The starting design was a 79-residue minibinder that laid two helices along a helical stretch of its target, a bacterial DUF4845 domain-containing protein.

Target sequence: MYRDPSACAARHGERGGARLKFLIVAALIATAAYAGYQYVPVAYNAYLFRDFMQESVDKAVALNHNGDWVREQLSKSAGEYGVPQTAKITPSQSDGSHAEVRVQFTRDIPLLPGYTYQYEFDHTAKSREVIVH

Starting binder sequence: SPHAMARMIRRARKAAKLKELLKGFFKTLFSLYKEAYRAYKAGNDSDEKWMSLIKKTIKALKDFFKQHMEILEEPDHHQ

Predicted complex (target, then binder):
Amino acid sequence: MYRDPSACAARHGERGGARLKFLIVAALIATAAYAGYQYVPVAYNAYLFRDFMQESVDKAVALNHNGDWVREQLSKSAGEYGVPQTAKITPSQSDGSHAEVRVQFTRDIPLLPGYTYQYEFDHTAKSREVIVH
Amino acid sequence: SPHAMARMIRRARKAAKLKELLKGFFKTLFSLYKEAYRAYKAGNDSDEKWMSLIKKTIKALKDFFKQHMEILEEPDHHQ
Repeated sequence: MYRDPSACAARHGERGGARLKFLIVAALIATAAYAGYQYVPVAYNAYLFRDFMQESVDKAVALNHNGDWVREQLSKSAGEYGVPQTAKITPSQSDGSHAEVRVQFTRDIPLLPGYTYQYEFDHTAKSREVIVH
Repeated sequence: SPHAMARMIRRARKAAKLKELLKGFFKTLFSLYKEAYRAYKAGNDSDEKWMSLIKKTIKALKDFFKQHMEILEEPDHHQ
């Protein structure tokens, strides 16, 4: 097949079209990877914090602690789970054998360049009644 | 304590599922990158091809978020 140096230069215009489309797709792929990478730690830490809330209310009942104790435990560890200082921690105790706590906050996750997703956390943990052996 | 052990196992299982999901997600993105690069090297200027790659990338991200939430919201097994 004949190759013309001038045809090579003219084909840069056509390859410029494929080059641009490739750059757009590559940027989209990189952005998707970034979003996944940013979201996973936040969501997993929220899961761990829900588990910690459950542990704290169960301990409060087992050790006869009040709701202020639960709030203190959650506040001390909040930073480890990425829970902001502005989080609303609402303890509640309906009787001496039950404890409950509700935590509410929002957290901004930079999922994409120029786009921040507002992750909302609202979870209530209640002490467990029975320990099965 | 048995309760501390059960929590550690549950957390480890969830972490393992999320790790595998993340690995699969990045493998999918890398495969899409390779497909895009091959199309670029071939000089493929077809709008159909490049729109397909865009759609596949968006679907991969949507599927990833859906599956990630399903893993975190999955009820824990009680032994």

The middle of the binder, including L29, W50, L61 and F64, covered a largely nonpolar target surface running from F22 to V40. Salt bridges flanked this region, joining binder D45 and D47 to target K21 at one end, and binder R7 and R11 to target E55 and D51, respectively, at the other. All structures and binding changes came from computational assessment of predicted interfaces, not from measurement. Each variant was built on the best design so far, termed the working design, and replaced it only if predicted to be better.

The variant Y33->K + L53->I + I54->V was predicted to be on par with the starting design. Binder K33 only grazed target F22, against which the tyrosine had rested. I53 still met target V25, while the shorter V54 kept target L28 but let go of V25. This thinner packing appeared to be tolerated.

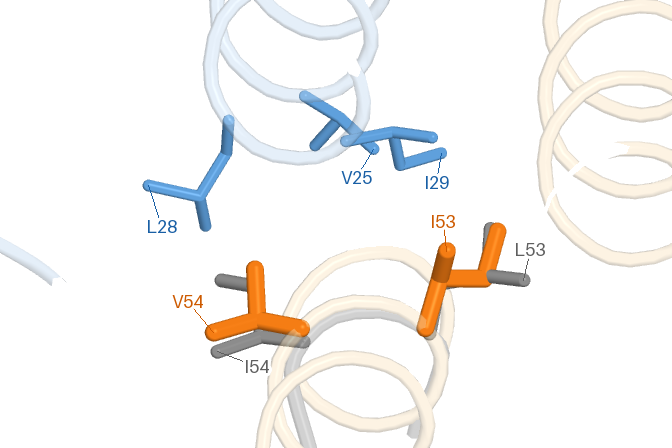
Binder L53->I and I54->V near target V25, L28 and I29, with the earlier binder overlaid on the new pose, old side chains gray, new ones orange and target residues blue. These views use one predicted model apiece and draw its polar contacts as dashes; the text goes by what most predictions agree on, which may be fewer bonds.

Modelled binding after F26->W + Y40->M was about the same. Binder W26 lay against target A33 as the phenylalanine had, and M40 took over the tyrosine's contacts with target R19 and F22. Neither substitution found a new partner.

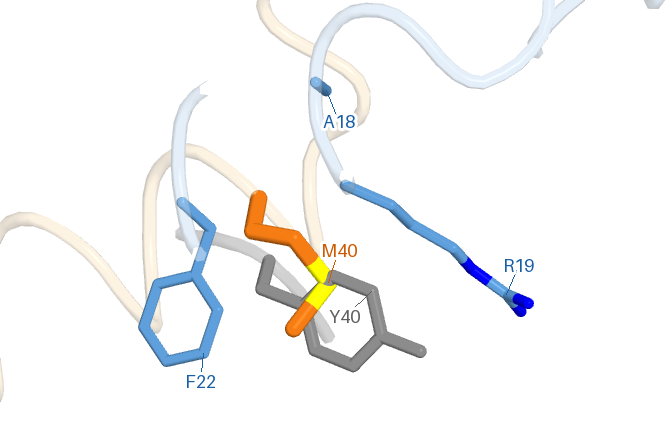
Binder Y40->M beside target A18, R19 and F22.

D76->E made essentially no difference to computed complex formation. This binder loop residue only brushed target Y47, and lengthening it while keeping its charge left the contact marginal.

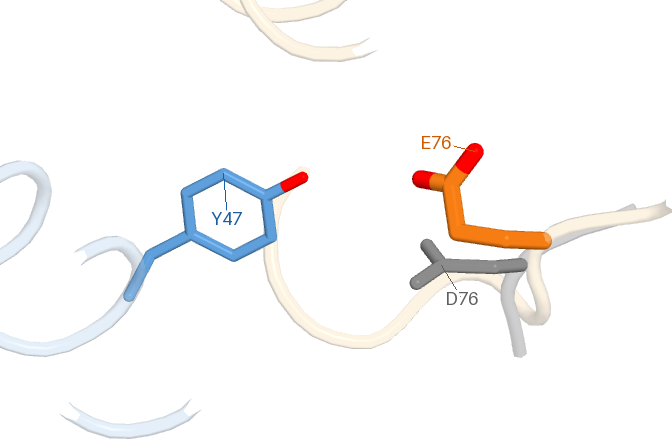
Binder D76->E beside target Y47.

The F65->M variant was predicted to bind more tightly and became the working design. In the binder's second helix, methionine kept the phenylalanine's contacts with target Y39 and L111 and also reached Y117. Elsewhere, binder R10 gained a hydrogen bond to target Y47, binder L61 and L72 met target A35 and Y44, respectively, and binder F25 left target A32. The flexible side chain may have let the helices settle better in this particular background.

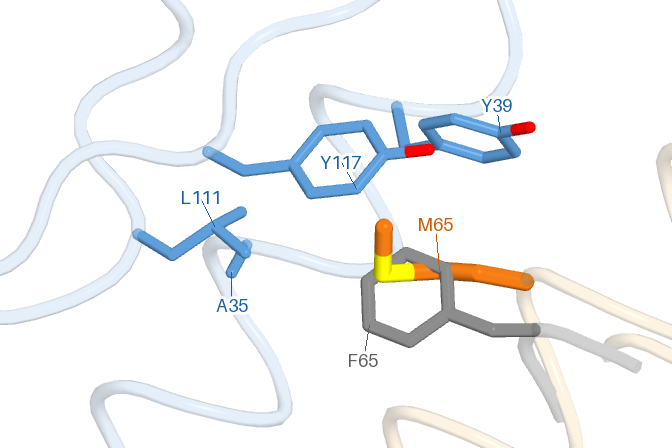
Binder F65->M among target A35, Y39, L111 and Y117.

Predicted binding after F25->I + Y37->W + G43->M was far weaker. Binder F25 had been resting on target G36, whereas I25 had no lasting partner. W37 stayed on target F22, and loop residue 43 remained peripheral. Despite some new contacts elsewhere, binder L61 lost target A32 and A35, and R10 lost its bond to target Y47. Loosened central packing was a plausible cause, although no single substitution could be blamed.

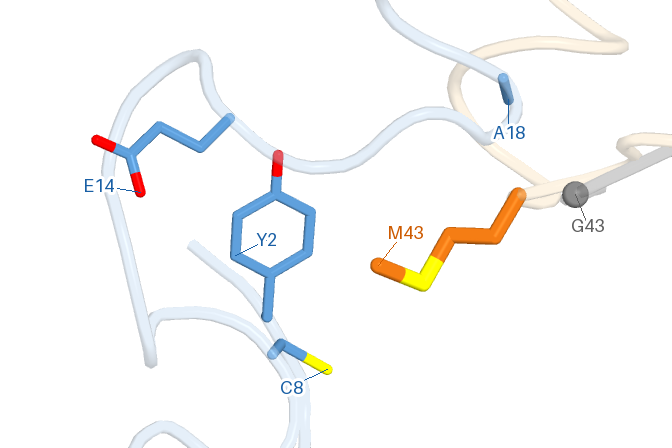
Binder G43->M with target Y2, C8, E14 and A18.

D76->E, now made in the design carrying M65, had no appreciable consequence for modelled complex formation. Neither acidic side chain engaged the target consistently from this binder loop.

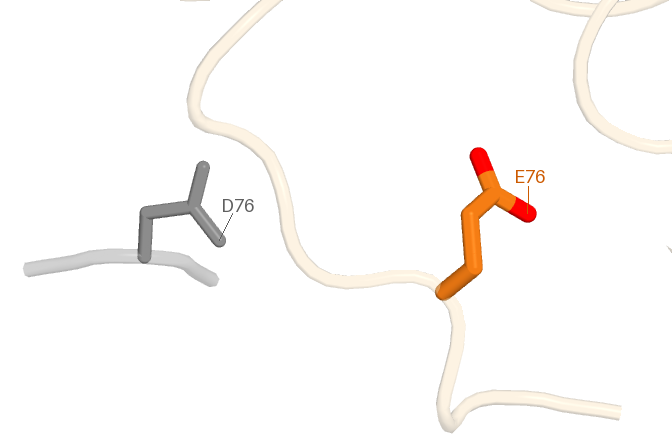
Binder D76->E, with the earlier binder overlaid on the new pose and no target residue near enough to draw.

The variant K34->Q + H68->T + M69->E was computed to bind more tightly than the working design, and all three substitutions were carried forward. Binder residue 69 exchanged packing against target Y119 for a hydrogen bond to target Y39, whose hydroxyl is a natural partner for a carboxylate. The smaller T68 kept target Y39 but released V40, and residue 34 stayed outside the interface. Binder R11 gained a backbone hydrogen bond with target Y44 and F25 returned to target A32, while binder E73 lost a salt bridge to target R50. The new arrangement around Y39 may have helped, but the substitutions were not tested separately.

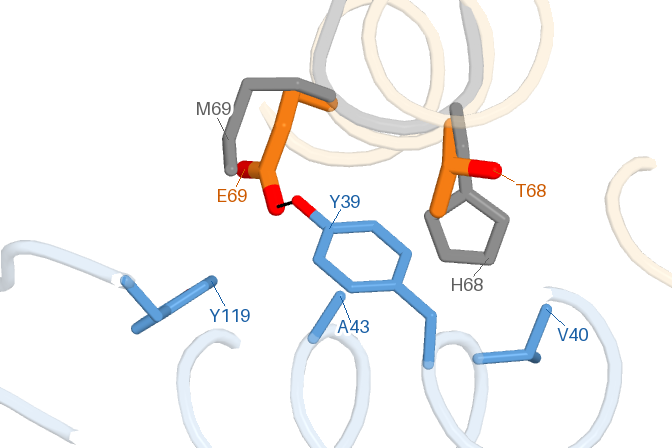
Binder H68->T and M69->E with target Y39, V40, A43 and Y119.

Expected binding after L61->G + M65->L was about the same. Glycine gave up the binder leucine's contacts with target A32 and A35, and L65 retained target Y39 without L111 or Y117. The contacts did not explain why these losses cost so little.

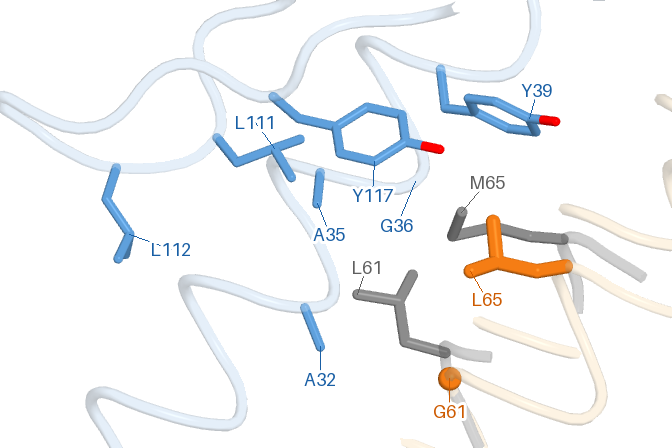
Binder L61->G and M65->L with target A32, A35, Y39, L111 and Y117.

For L22->V + L72->R, the computed consequence for complex formation was a loss. Binder L72 had nestled against target A43, Y44 and Y47. Arginine left that patch and hydrogen-bonded to target Y119, lying close to the like charge of target R50. Binder V22 picked up target V40, but F25 and L61 both came off target A32. Charge repulsion and poorer central packing could each have contributed.

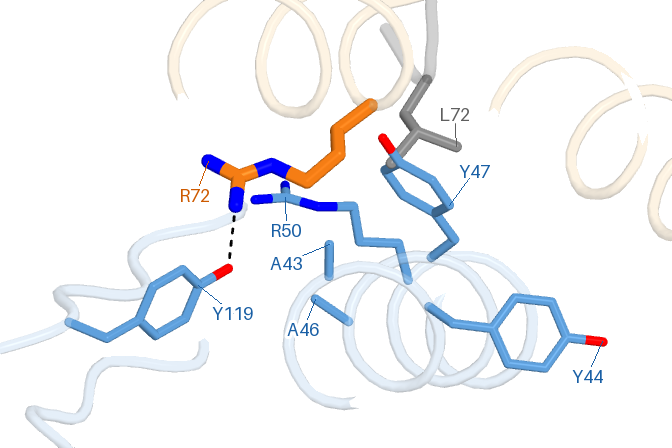
Binder L72->R with target A43, Y44, Y47, R50 and Y119.

The variant R11->N + E69->R was modelled as comparable to the working design. Binder N11 lost the arginine's salt bridge to target D51 and its contacts with Y44 and L48, but hydrogen-bonded to target Y47. Binder R69 leaned on target Y39 in place of the glutamate's hydrogen bond. Neither that bond nor the salt bridge seemed indispensable.

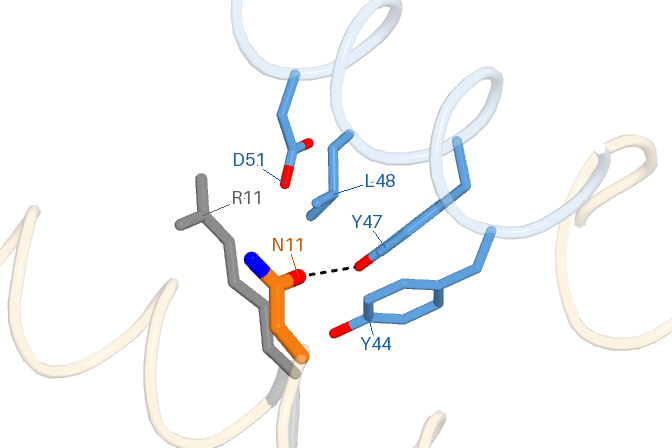
Binder R11->N with target Y44, Y47, L48 and D51.

Predicted binding after R11->Q + S52->A + M65->F was essentially unchanged. Binder Q11 preserved the arginine's partners, with a hydrogen bond replacing the salt bridge to target D51, and residue 52 stayed clear of the target. The restored F65 touched only target Y39. Methionine's earlier advantage may therefore have depended on context, or its loss was offset here.

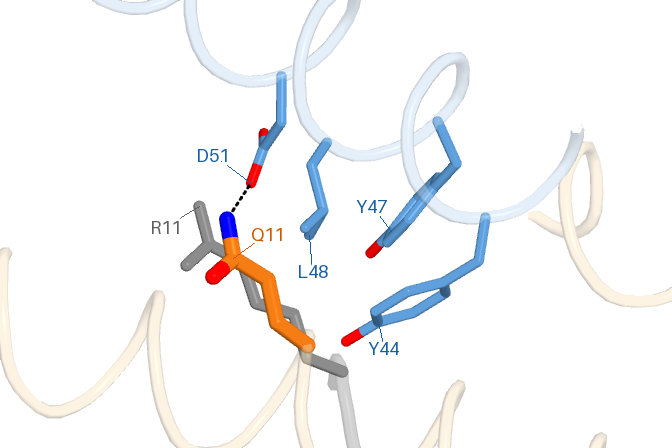
Binder R11->Q with target Y44, Y47, L48 and D51.

R11->F + Y40->V + T57->Y brought a large loss in modelled complex formation. Binder F11 lay against target Y47, L48 and D51 but offered the carboxylate no polar partner, and the backbone bond with target Y44 disappeared. V40 still covered target R19 and F22. The bulky Y57 bonded to the backbone of target L28, while nearby binder I54 lost target V25 and L28. An unsatisfied charge and crowding around residue 57 were both possible causes.

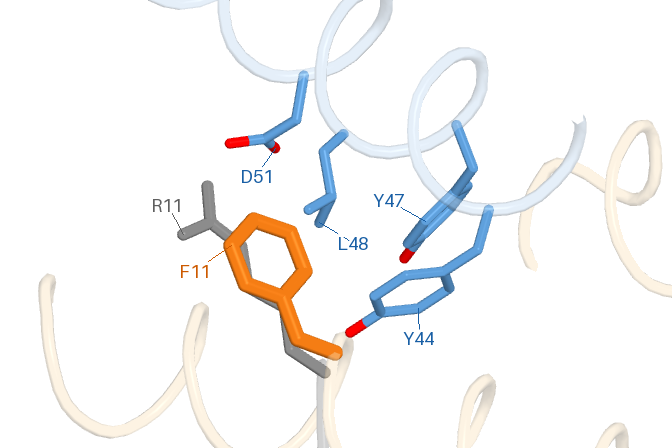
Binder R11->F with target Y44, Y47, L48 and D51.

The variant K14->A + I58->L was expected to bind about as well as the working design. Binder A14 still reached target Y47, suggesting that this contact did not need the lysine's length or charge. L58 merely skimmed target L28 and L112.

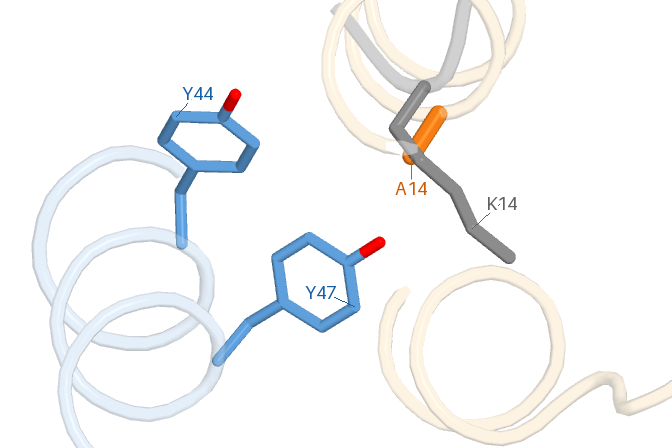
Binder K14->A beside target Y44 and Y47.

Computed binding after R10->D + R11->H was stronger, and the pair entered the working design. Both binder arginines had formed salt bridges with target D51. H11 hydrogen-bonded to it instead and kept target Y44, Y47 and L48, while D10 made only a glancing contact with target Y47. Binder R7 now paired with target D51, and binder H3 gained packing and a hydrogen bond with target E55. Thinning the cluster of arginines may have let the start of the first helix engage these acids more effectively.

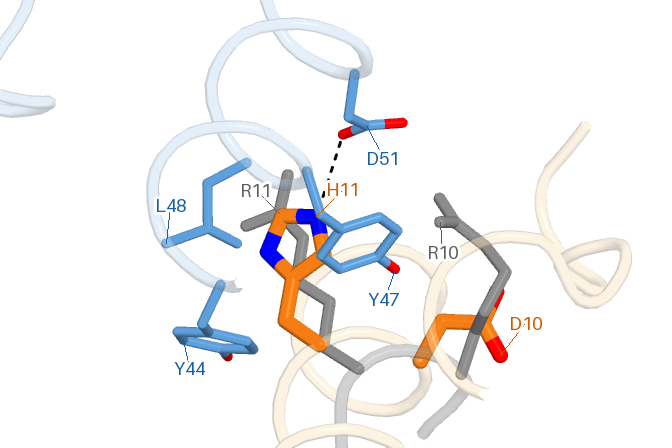
Binder R10->D and R11->H with target Y44, Y47, L48 and D51.

The predicted effect of H11->V + D76->I on complex formation was a loss. Binder V11 stayed against target Y47 and L48 but lacked the hydrogen bonds with target Y44 and D51. Binder D76, which by now hydrogen-bonded to target Y47, gave way to a disengaged isoleucine, and binder H3 left target E55. Removing polar groups at either position could have accounted for the decline.

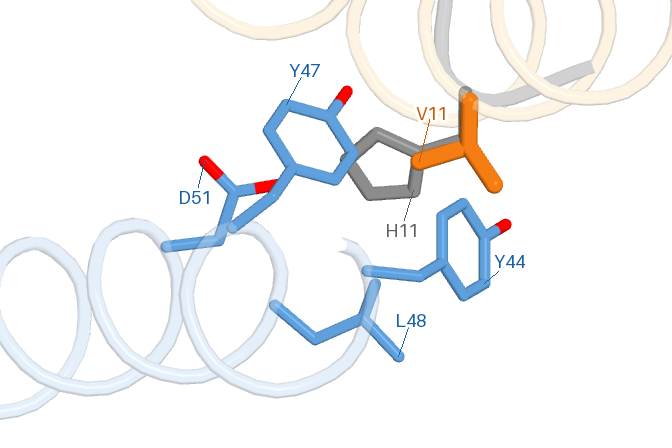
Binder H11->V with target Y44, Y47, L48 and D51, the earlier binder overlaid on the new pose.

The variant Y40->T + L72->A was on par with the working design in predicted affinity. Binder T40 retained target R19 and F22. A72 kept target A43, lost Y44 and Y47, and made a backbone hydrogen bond with target R50. This tolerance of alanine suggested that losing the leucine did not by itself explain the earlier result with arginine.

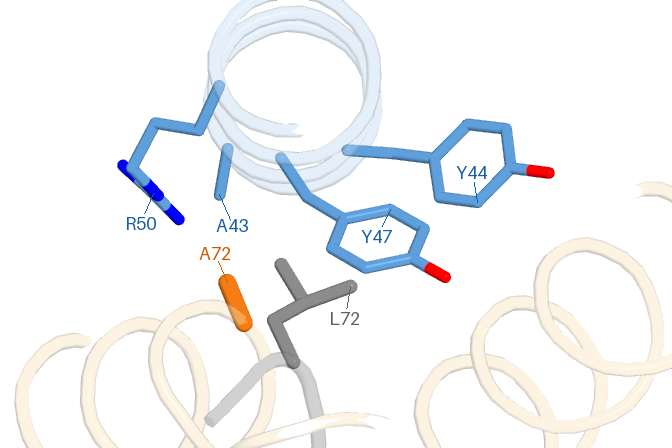
Binder L72->A with target A43, Y44, Y47 and R50.

Modelled binding after K14->M + L32->F + E69->K was weaker. Binder M14 added contact with target Y44, and residue 32 remained at the fringe of target I29. K69 lost the hydrogen bond to target Y39 without settling against it as arginine had, and binder H3 again separated from target E55. These losses may have outweighed the added contacts, though the cause was not isolated.

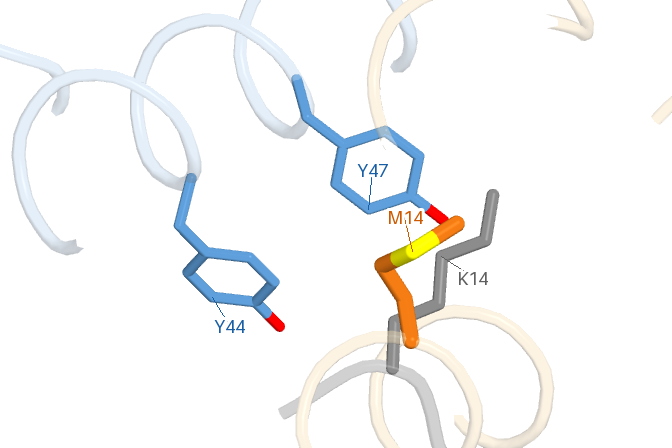
Binder K14->M beside target Y44 and Y47.

Y40->E + D45->N made little difference to computed complex formation. Even glutamate at binder position 40 maintained contact with target R19 and F22. In the binder loop, N45 kept the backbone bond with target K21 and added hydrogen bonds to the backbone of target E14 and A18, without evident net benefit.

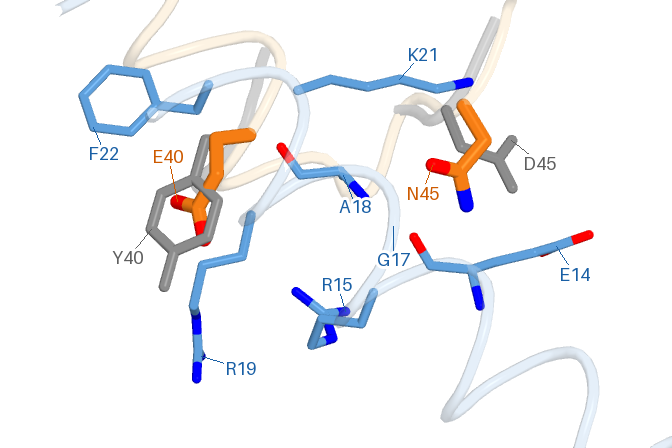
Binder Y40->E and D45->N with target E14, A18, R19, K21 and F22.

The variant Y33->F + K49->A was predicted to roughly match the working design. Binder F33 stayed on target F22 and also met A26, so the tyrosine hydroxyl appeared dispensable. Binder residue 49 had no persistent target partner in either form.

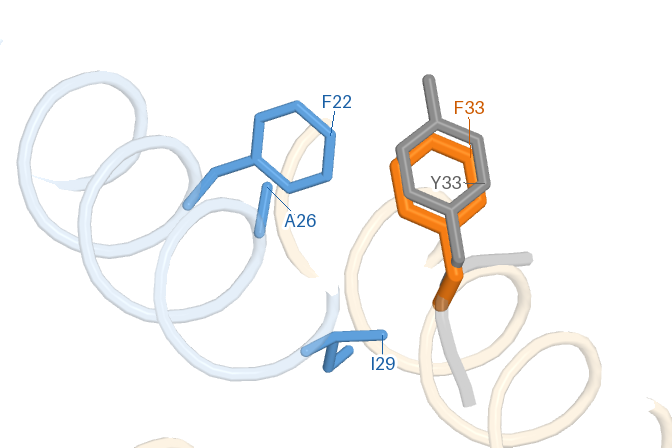
Binder Y33->F with target F22, A26 and I29.

The best design overall carried R10->D + R11->H + K34->Q + F65->M + H68->T + M69->E. It was predicted to bind far better than the starting design, and its interface was modelled with confidence.

Final binder sequence: SPHAMARMIDHARKAAKLKELLKGFFKTLFSLYQEAYRAYKAGNDSDEKWMSLIKKTIKALKDFMKQTEEILEEPDHHQ

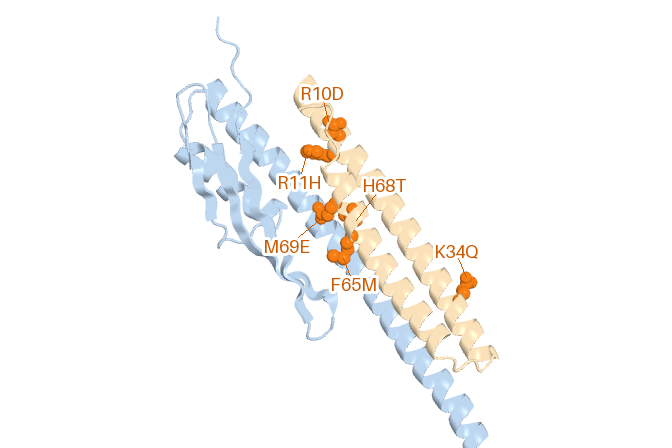
The whole final complex, with the target pale blue, the binder pale orange and side chains that differ from the start shown as orange spheres.

Taken together, the predictions favored a binder with a nonpolar center and polar partners at both ends. Binder Y33, Y37 and W50 surrounded target F22, with binder D47 pairing with the adjacent K21. Binder F25, L29, I54, T57, L61 and F64 covered the target from V25 to V40. Variants containing I25 or the bulky Y57 fared far worse, although each carried other substitutions, and a variant with glycine at 61 was tolerated.

Around target Y39, the favored binder combination was a flexible M65 with a small T68 and a hydrogen-bonding E69. Only the methionine was shown to help on its own, and alternatives at 65 and 69 sometimes did as well. Toward target Y47, D51 and E55, the predictions favored binder H3 and R7 together with a hydrogen-bonding side chain at 11, the best being histidine alongside D10. Binder positions 33 and 40 accepted varied chemistry, and 72 accepted leucine or alanine. On the evidence of combined substitutions, the other choices to avoid were a purely nonpolar residue at 11, lysine at 69, and arginine at 72 beside target R50.